# Fitting a nanobody to a MoaD/ThiS family protein

A binder at this site on a MoaD/ThiS family protein faces mixed chemistry. Greasy side chains on the target's strands lie among polar and charged groups, and covering the former risks stripping water from the latter without offering them new partners. All structures and outcomes here come from prediction, and none has been measured.

Target sequence: MKVEIDSLIGRRKHYNIIFEKDNITFADILEKISDEYEELSSKIFDDEGNLSNEVIAILSRKEEKSTSFTNTYRSGENIRSRENYLETEVKDGDKITLFPPMSGG

Starting nanobody: QVQLQESGGGLVQSGGSLRLSCAASRNIDNALMMGWYRQAPGNQRELVASIFGDDSTLYVDSVKGRFTISRDIAENTVYLQMNSLNPEDTAVYYCKGVYWEDDDVHEYWGKGTQVTVSS

Folding the sequences together gives this model.
């Protein structure tokens, strides 16, 4: 499965992360970034190896049609607003956008 | 292309209230984030408040409890209700939109609206 990362922290960069298995969580994404993506790791993790409190992570997914909803109503979801955000299920074709809460910070 | 137009700025006395509006030319339901930033003379532009596609919000500590960000999808408009204003809130306020379109992320800024709080 493929997950796209757009980082807006500092200079904008785009990453494609490929997993050879299903049932991927946000924790699995962060672990892969930590292991294989040195430049991105240096921007998003704190000194303890945890996702920095200053990083906002938005999950974007193409919406499945339900009764009244379209992709226009579910264009993005703030992962970190969730109680167990590390356990958030990530699906093939999902995009995660990372950016700081403050410009110029 | 997205155009963002701020309005509602002006001169207000300390302790007063203002409501800023940001009208978007494109459906804000497609926005990953809409936000308000401000820049006072001699300072860098700083975040004030953000609202995300799931309606979650984020505020800087200096405005918590005084400012409220909201959006009206039907009107394609984002609001910033500013209460209990003080002179330190004096700045140009900018609307920002971050959109996911055509498999890419795009950032847009408005031109700003002046807020001046007199003592």
């Amino acid at each position: 499965m493929k997950v796209e990362i757009d980082s807006l922290i500092g200079r904008r960069k785009h990453y494609n992360i490929i997993f050879e298995k299903d049932n991927i969580t946000f924790a699995d994404i962060l672990e892969k970034i930590s292991d294989e993506y040195e430049e991105l790791s240096s921007k998003i993790f704190d000194d303890e190896g945890n996702l920095s409190n200053e990083v906002i992570a938005i999950l974007s997914r193409k919406e499945e049609k339900s009764t009244s909803f379209t992709n226009t109503y579910r264009s993005g979801e703030n992962i970190r607003s969730r109680e167990n955000y590390l356990e958030t299920e990530v699906k093939d074709g999902d995009k995660i956008t990372l950016f700081p809460p403050m410009s110029g910070g | 292309q997205v155009q963002l137009q701020e309005s509602g700025g002006g001169l207000v006395q300390s302790g007063g209230s203002l409501r800023l509006s940001c009208a978007a030319s494109r459906n804000i339901d497609n926005a990953l984030m809409m936000g308000w930033y401000r820049q006072a003379p001699g300072n860098q532009r700083e975040l004030v408040a953000s609202i995300f596609g799931d309606d979650s919000t984020l505020y800087v500590d200096s405005v918590k409890g005084r400012f409220t960000i909201s959006r009206d999808i039907a009107e394609n408009t984002v609001y910033l209700q500013m209460n209990s204003l003080n002179p330190e809130d004096t700045a140009v306020y900018y609307c920002k939109g971050v959109y996911w379109e055509d498999d890419d992320v795009h950032e847009y800024w408005g031109k700003g609206t002046q807020v001046t709080v007199s003592s």

Numbering runs sequentially along each chain, not by an antibody scheme. Every change is made in the binder, on the current lead, which at first is the starting nanobody.

## Trial 1: Leu32Tyr

Leu32 in CDR1 rests against the target's Ile58 and Thr97. What does a larger, aromatic side chain do here?

Prediction: The variant is a poorer predicted binder and is dropped. It cannot be placed reliably on the target; tyrosine may not fit the space that leucine fills.

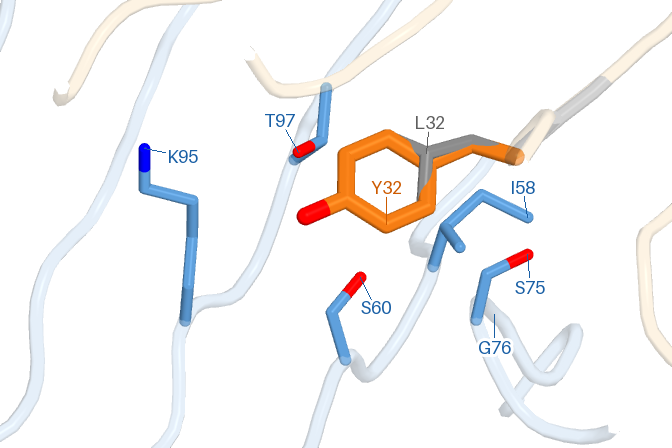
Leu32Tyr laid onto the earlier pose, with the old side chain gray, the new one orange and target residues, including Ile58 and Thr97, blue. Dashes in these pictures mark polar contacts in a single prediction; the text counts only contacts that most of the models share.

## Trial 2: Leu58Asn

Leu58 in CDR2 lies against the target's Ile56. How does a polar amide compare?

Prediction: Predicted affinity is about level, and the current lead stays. The variant's placement is uncertain, but the tie suggests that leucine's contact contributes little.

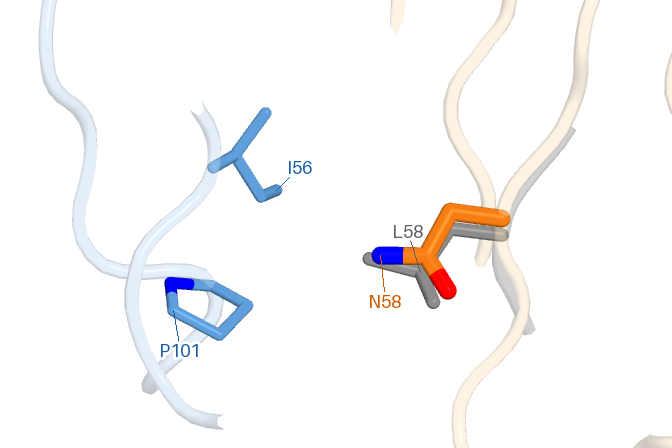
Leu58Asn beside target Ile56 and Pro101.

## Trial 3: Leu58Pro

What if the same leucine, still against target Ile56, becomes proline?

Prediction: Proline comes out ahead and enters the current lead. It meets target Met102, while binder Val98 and Val105 gain contacts with target Leu8 and Lys95, respectively. Some contacts go, including binder Leu32's with target Ile58. Proline's constrained backbone may seat the nanobody differently.

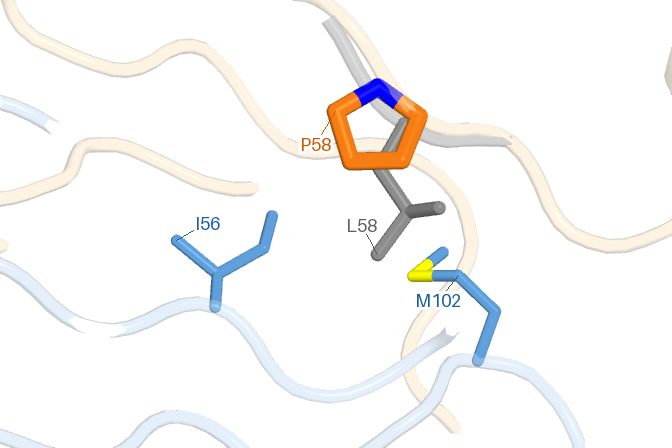
Leu58Pro near target Ile56 and Met102, with the old binder laid onto the new pose.

## Trial 4: Asp54Leu

Asp54 in CDR2 touches the target's Asn78 and hydrogen-bonds to it. What follows from making it hydrophobic?

Prediction: Predicted affinity falls sharply, and no dependable pose emerges. Leucine's side chain cannot form that hydrogen bond, a likely cause.

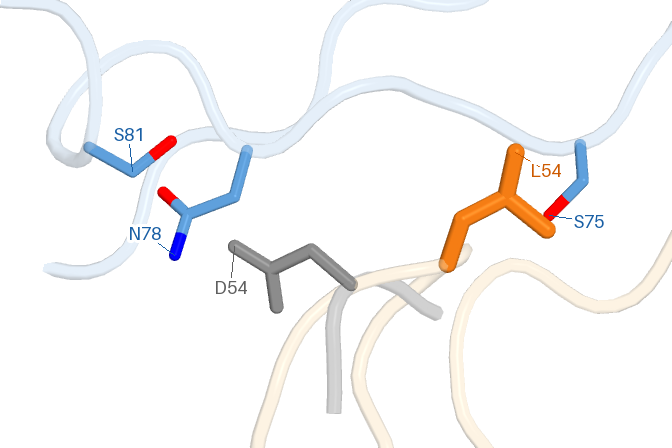
Asp54Leu with target Ser75, Asn78 and Ser81.

## Trial 5: Trp100Tyr

Trp100 in CDR3 leans on the target's Ser60, Arg61, Tyr73 and Lys95. How does a smaller aromatic fare?

Prediction: Tyrosine is favored by the calculation and joins the current lead. It stays against Ser60 and Lys95, and binder Leu32 regains target Ile58. A single ring may settle more easily here.

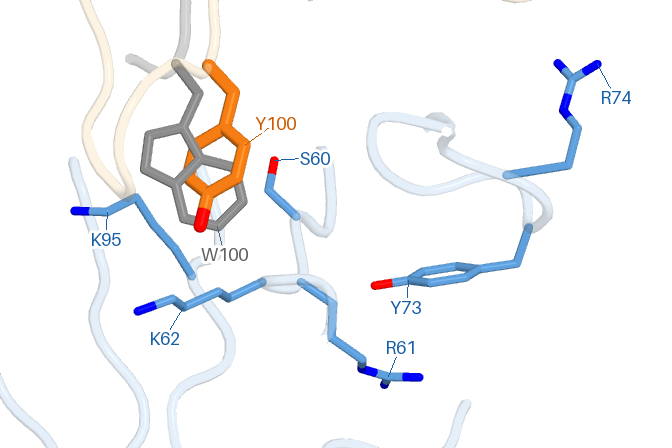
Trp100Tyr among target Ser60, Arg61, Tyr73 and Lys95.

## Trial 6: Tyr100Asn

Tyr100 now sits against target Ser60 and Lys95. What happens with a short amide beside these polar residues?

Prediction: This is a much poorer predicted binder. Asn100 hydrogen-bonds to both and touches target Tyr73, but binder Leu32 leaves target Ile58 and binder Asp104 loses a salt bridge to Lys95. The new bonds apparently cannot replace the ring's packing.

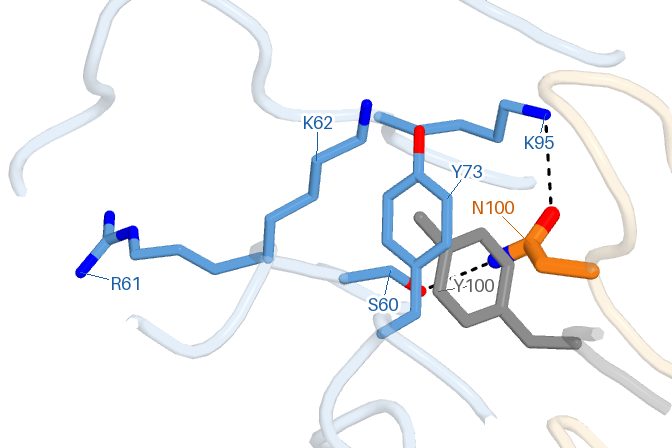
Tyr100Asn with target Ser60, Tyr73 and Lys95.

## Trial 7: Leu32Ile

Leu32 contacts target Ile58 and Thr97. Does it matter where its side chain branches?

Prediction: Isoleucine comes out far behind, with no trustworthy placement. Since it is about as greasy as leucine, and tyrosine also loses, shape probably matters here.

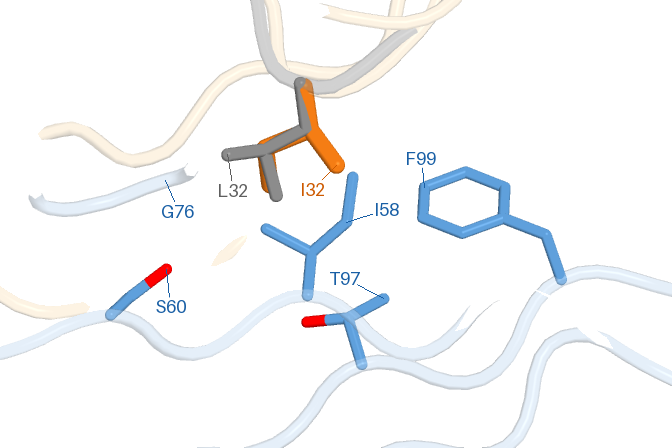
Leu32Ile laid onto the earlier pose near target Ile58, Thr97 and Phe99.

## Trial 8: Phe52Trp

Phe52 in CDR2 covers the target's hydrophobic Ile56, Ile58 and Phe99. What does a broader ring system do?

Prediction: The calculation strongly disfavors it and finds no convincing pose. Tryptophan may be too bulky for this patch.

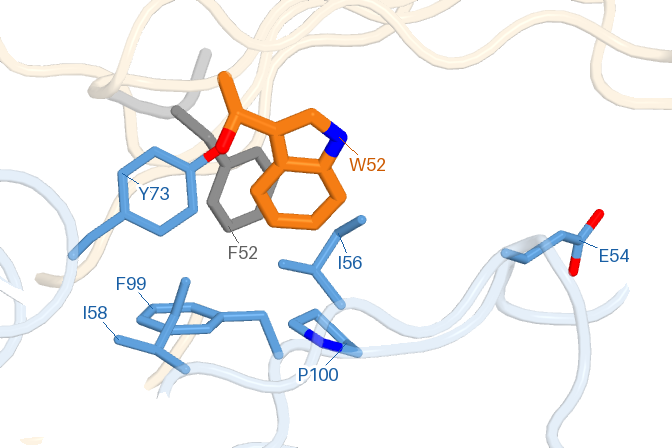
Phe52Trp beside target Ile56, Ile58 and Phe99.

## Trial 9: Tyr100Asp

Tyr100 adjoins target Ser60 and the positively charged Lys95. How does a negative charge compare?

Prediction: Predicted affinity drops steeply, leaving the pose uncertain. Any attraction to lysine seems insufficient to repay the loss of the ring.

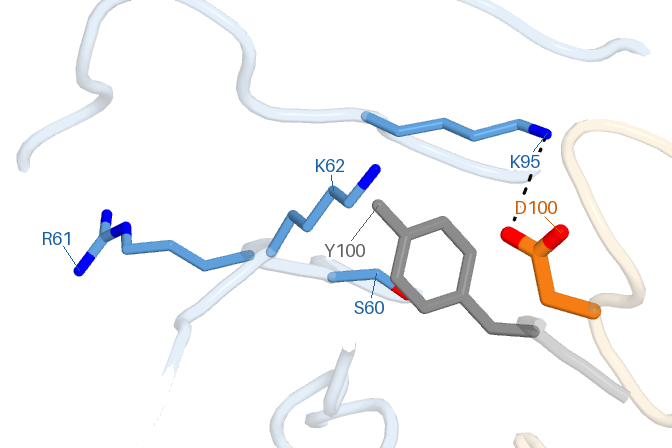
Tyr100Asp with target Ser60, Arg61, Lys62 and Lys95.

## Trial 10: Asp103Gly

Asp103 in CDR3 lies against the target's Lys62 in a salt bridge. What happens without its side chain?

Prediction: Predicted affinity rises, making this the current lead. Gly103 only grazes target Glu4 and Lys95, but binder Asp102 takes over the bridge, and Tyr100 hydrogen-bonds to the Lys62 backbone. Binder Asp104 also no longer sits near the like-charged target Asp6. Glycine's flexibility may let its neighbors find better positions.

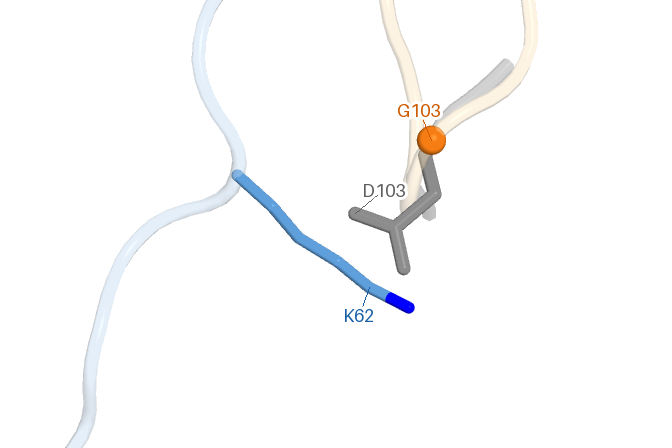
Asp103Gly beside target Lys62.

## Trial 11: Asn27Asp

Asn27 in CDR1 has no lasting contact with the target. Does adding a charge matter?

Prediction: The two designs come out about even, so asparagine stays. Asp27 likewise finds no steady partner, which probably explains the tie.

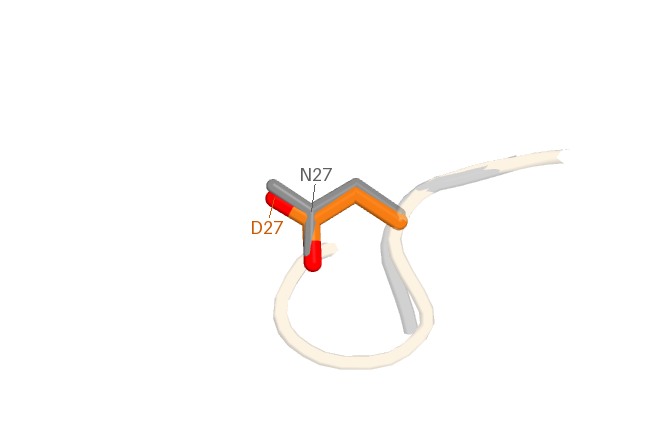
Asn27Asp, with no target residue near enough to draw.

## Trial 12: Ser56Thr

Ser56 in CDR2 just brushes target Asn78. What does an extra methyl group do?

Prediction: Predicted affinity hardly moves, and serine is kept. Thr56 skims target Ile56 and Asn78, perhaps too lightly to matter. Binder Asp102 loses its bridge to target Lys62 without evident net cost.

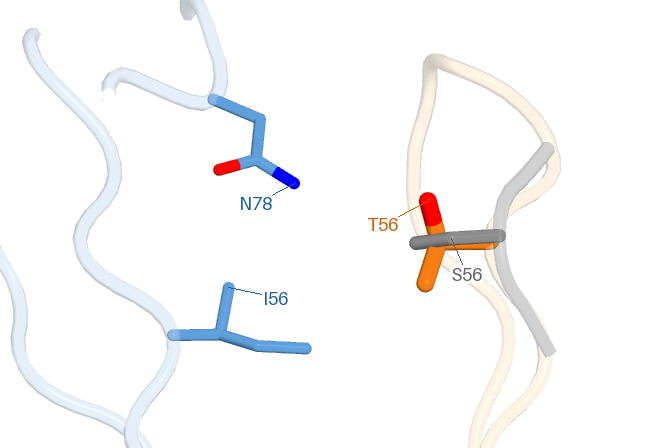
Ser56Thr near target Ile56 and Asn78.

## Trial 13: Phe52Glu

Phe52 still rests on target Ile56, Ile58 and Phe99. How does a flexible acid fare there?

Prediction: Glutamate makes a far poorer predicted binder, with no reliable pose. Burying a charge against hydrophobic side chains is probably costly.

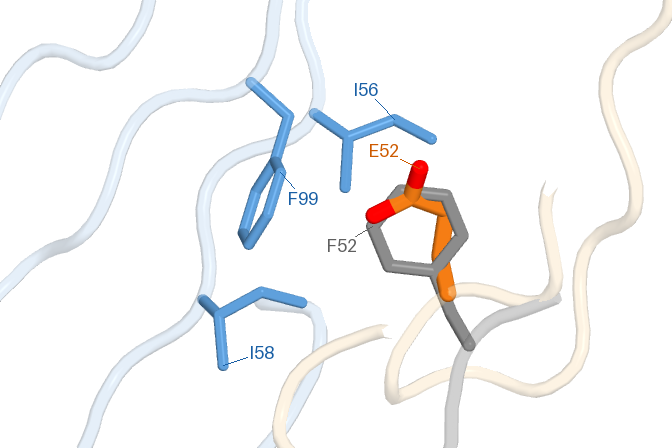
Phe52Glu laid onto the earlier pose at target Ile56, Ile58 and Phe99.

## Trial 14: Tyr100His

Tyr100 now contacts target Ser60, Arg61, Lys62 and Lys95, and hydrogen-bonds to the Lys62 backbone. What does a smaller polar ring do?

Prediction: Histidine is heavily disfavored by the calculation. It hydrogen-bonds to Ser60 and touches Lys95, but the pose shifts. Binder Asp54 and Asp102 lose their bonds to target Asn78 and Lys62, while binder Asp104 bridges to target Arg12 but nears Asp6 again. Histidine may lack the reach of the larger rings.

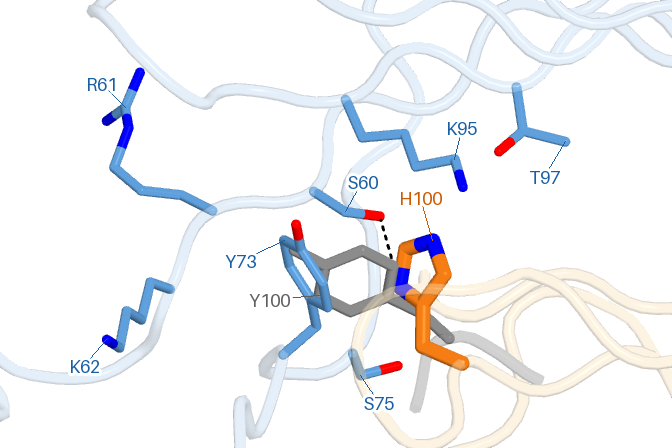
Tyr100His among target Ser60, Arg61, Lys62 and Lys95.

## Trial 15: Ser56Asp

What if Ser56, in light contact with target Asn78, becomes acidic?

Prediction: The variant lands far behind and cannot be placed with confidence. Since neutral threonine is tolerated, charge is the likely problem, perhaps because binder Asp54 and target Ile56 are nearby.

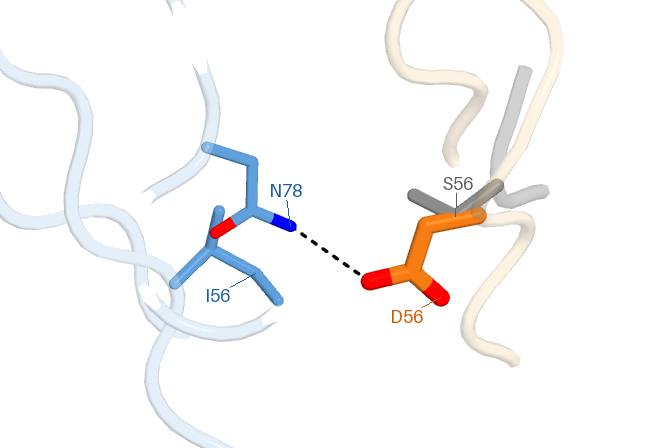
Ser56Asp near target Ile56 and Asn78.

## Trial 16: Phe52Leu

How does an aliphatic side chain compare with Phe52 on target Ile56, Ile58 and Phe99?

Prediction: Predicted affinity falls a long way, and the pose is unresolved. Together with tryptophan and glutamate, this suggests that the patch needs phenylalanine's size and shape as well as its greasiness.

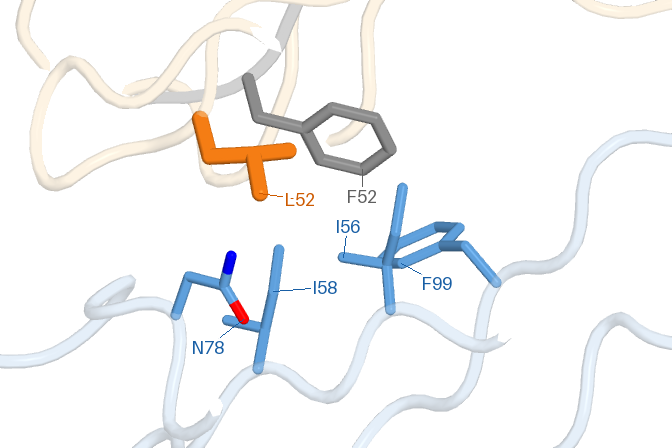
Phe52Leu with target Ile56, Ile58 and Phe99.

## Trial 17: Asp54Glu

Asp54 hydrogen-bonds to target Asn78. What happens when the same charge extends one carbon farther?

Prediction: The calculation strongly disfavors glutamate and yields no dependable placement. Given the leucine result too, this position seems to need a polar group at aspartate's reach.

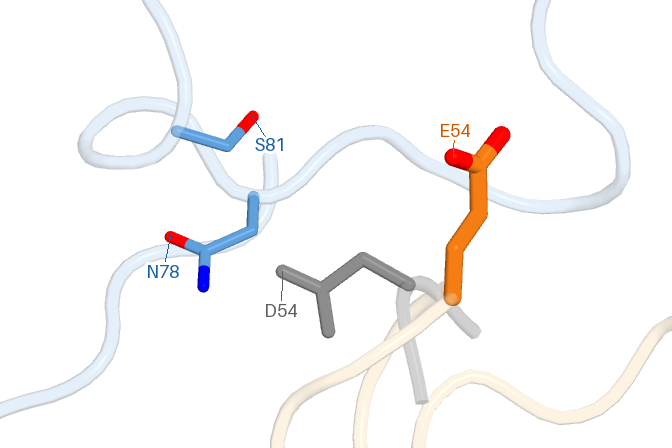
Asp54Glu laid onto the earlier pose near target Asn78 and Ser81.

## Trial 18: Asp29Arg

Asp29 in CDR1 makes only glancing contact with target Ser75. What does a long, positive side chain do?

Prediction: Arginine gives a much poorer predicted binder. It too only grazes Ser75, so local contacts do not explain the result. Elsewhere, binder Leu32 leaves target Thr97 and Phe99, binder Asp54 loses its bond to target Asn78, and binder Asp104 nears target Asp6, suggesting an indirect effect.

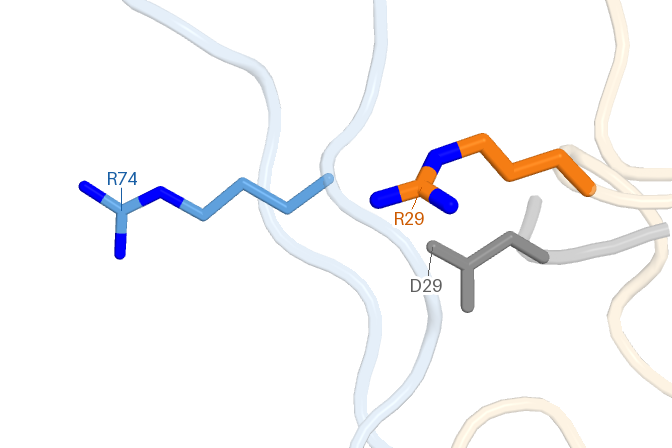
Asp29Arg near target Arg74.

## What this target wants

The best design carries Leu58Pro/Trp100Tyr/Asp103Gly. It is a far better predicted binder than the starting nanobody, with a moderately confident modelled interface.

Final nanobody: QVQLQESGGGLVQSGGSLRLSCAASRNIDNALMMGWYRQAPGNQRELVASIFGDDSTPYVDSVKGRFTISRDIAENTVYLQMNSLNPEDTAVYYCKGVYYEDGDVHEYWGKGTQVTVSS

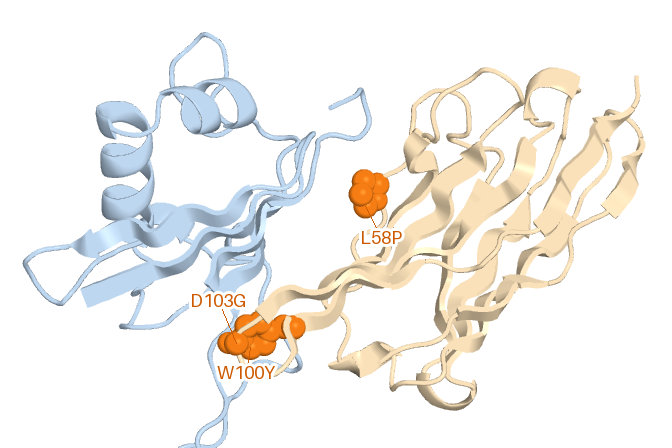
The final complex, with the target pale blue, the binder pale orange and the changed side chains as orange spheres.

The predictions favor a closely fitted hydrophobic center: binder Phe52 on target Ile56, Ile58 and Phe99, and binder Leu32 on target Ser75, Thr97 and Phe99. Binder Met33 and Val98, both untested, also cover Phe99, while binder Leu47 and Pro58 meet target Met102.

Around that center, they favor a large aromatic at binder position 100, tyrosine above tryptophan, lying along target Ser60, Arg61, Lys62 and Lys95. They also favor a short acid at 54 to bond with target Asn78, proline at 58 and glycine at 103.

The changes to avoid are reshaping Leu32 or Phe52, shrinking Tyr100, making Asp54 longer or greasy, and placing aspartate at 56 or arginine at 29. At the closely fitted positions, even conservative changes cost much predicted affinity.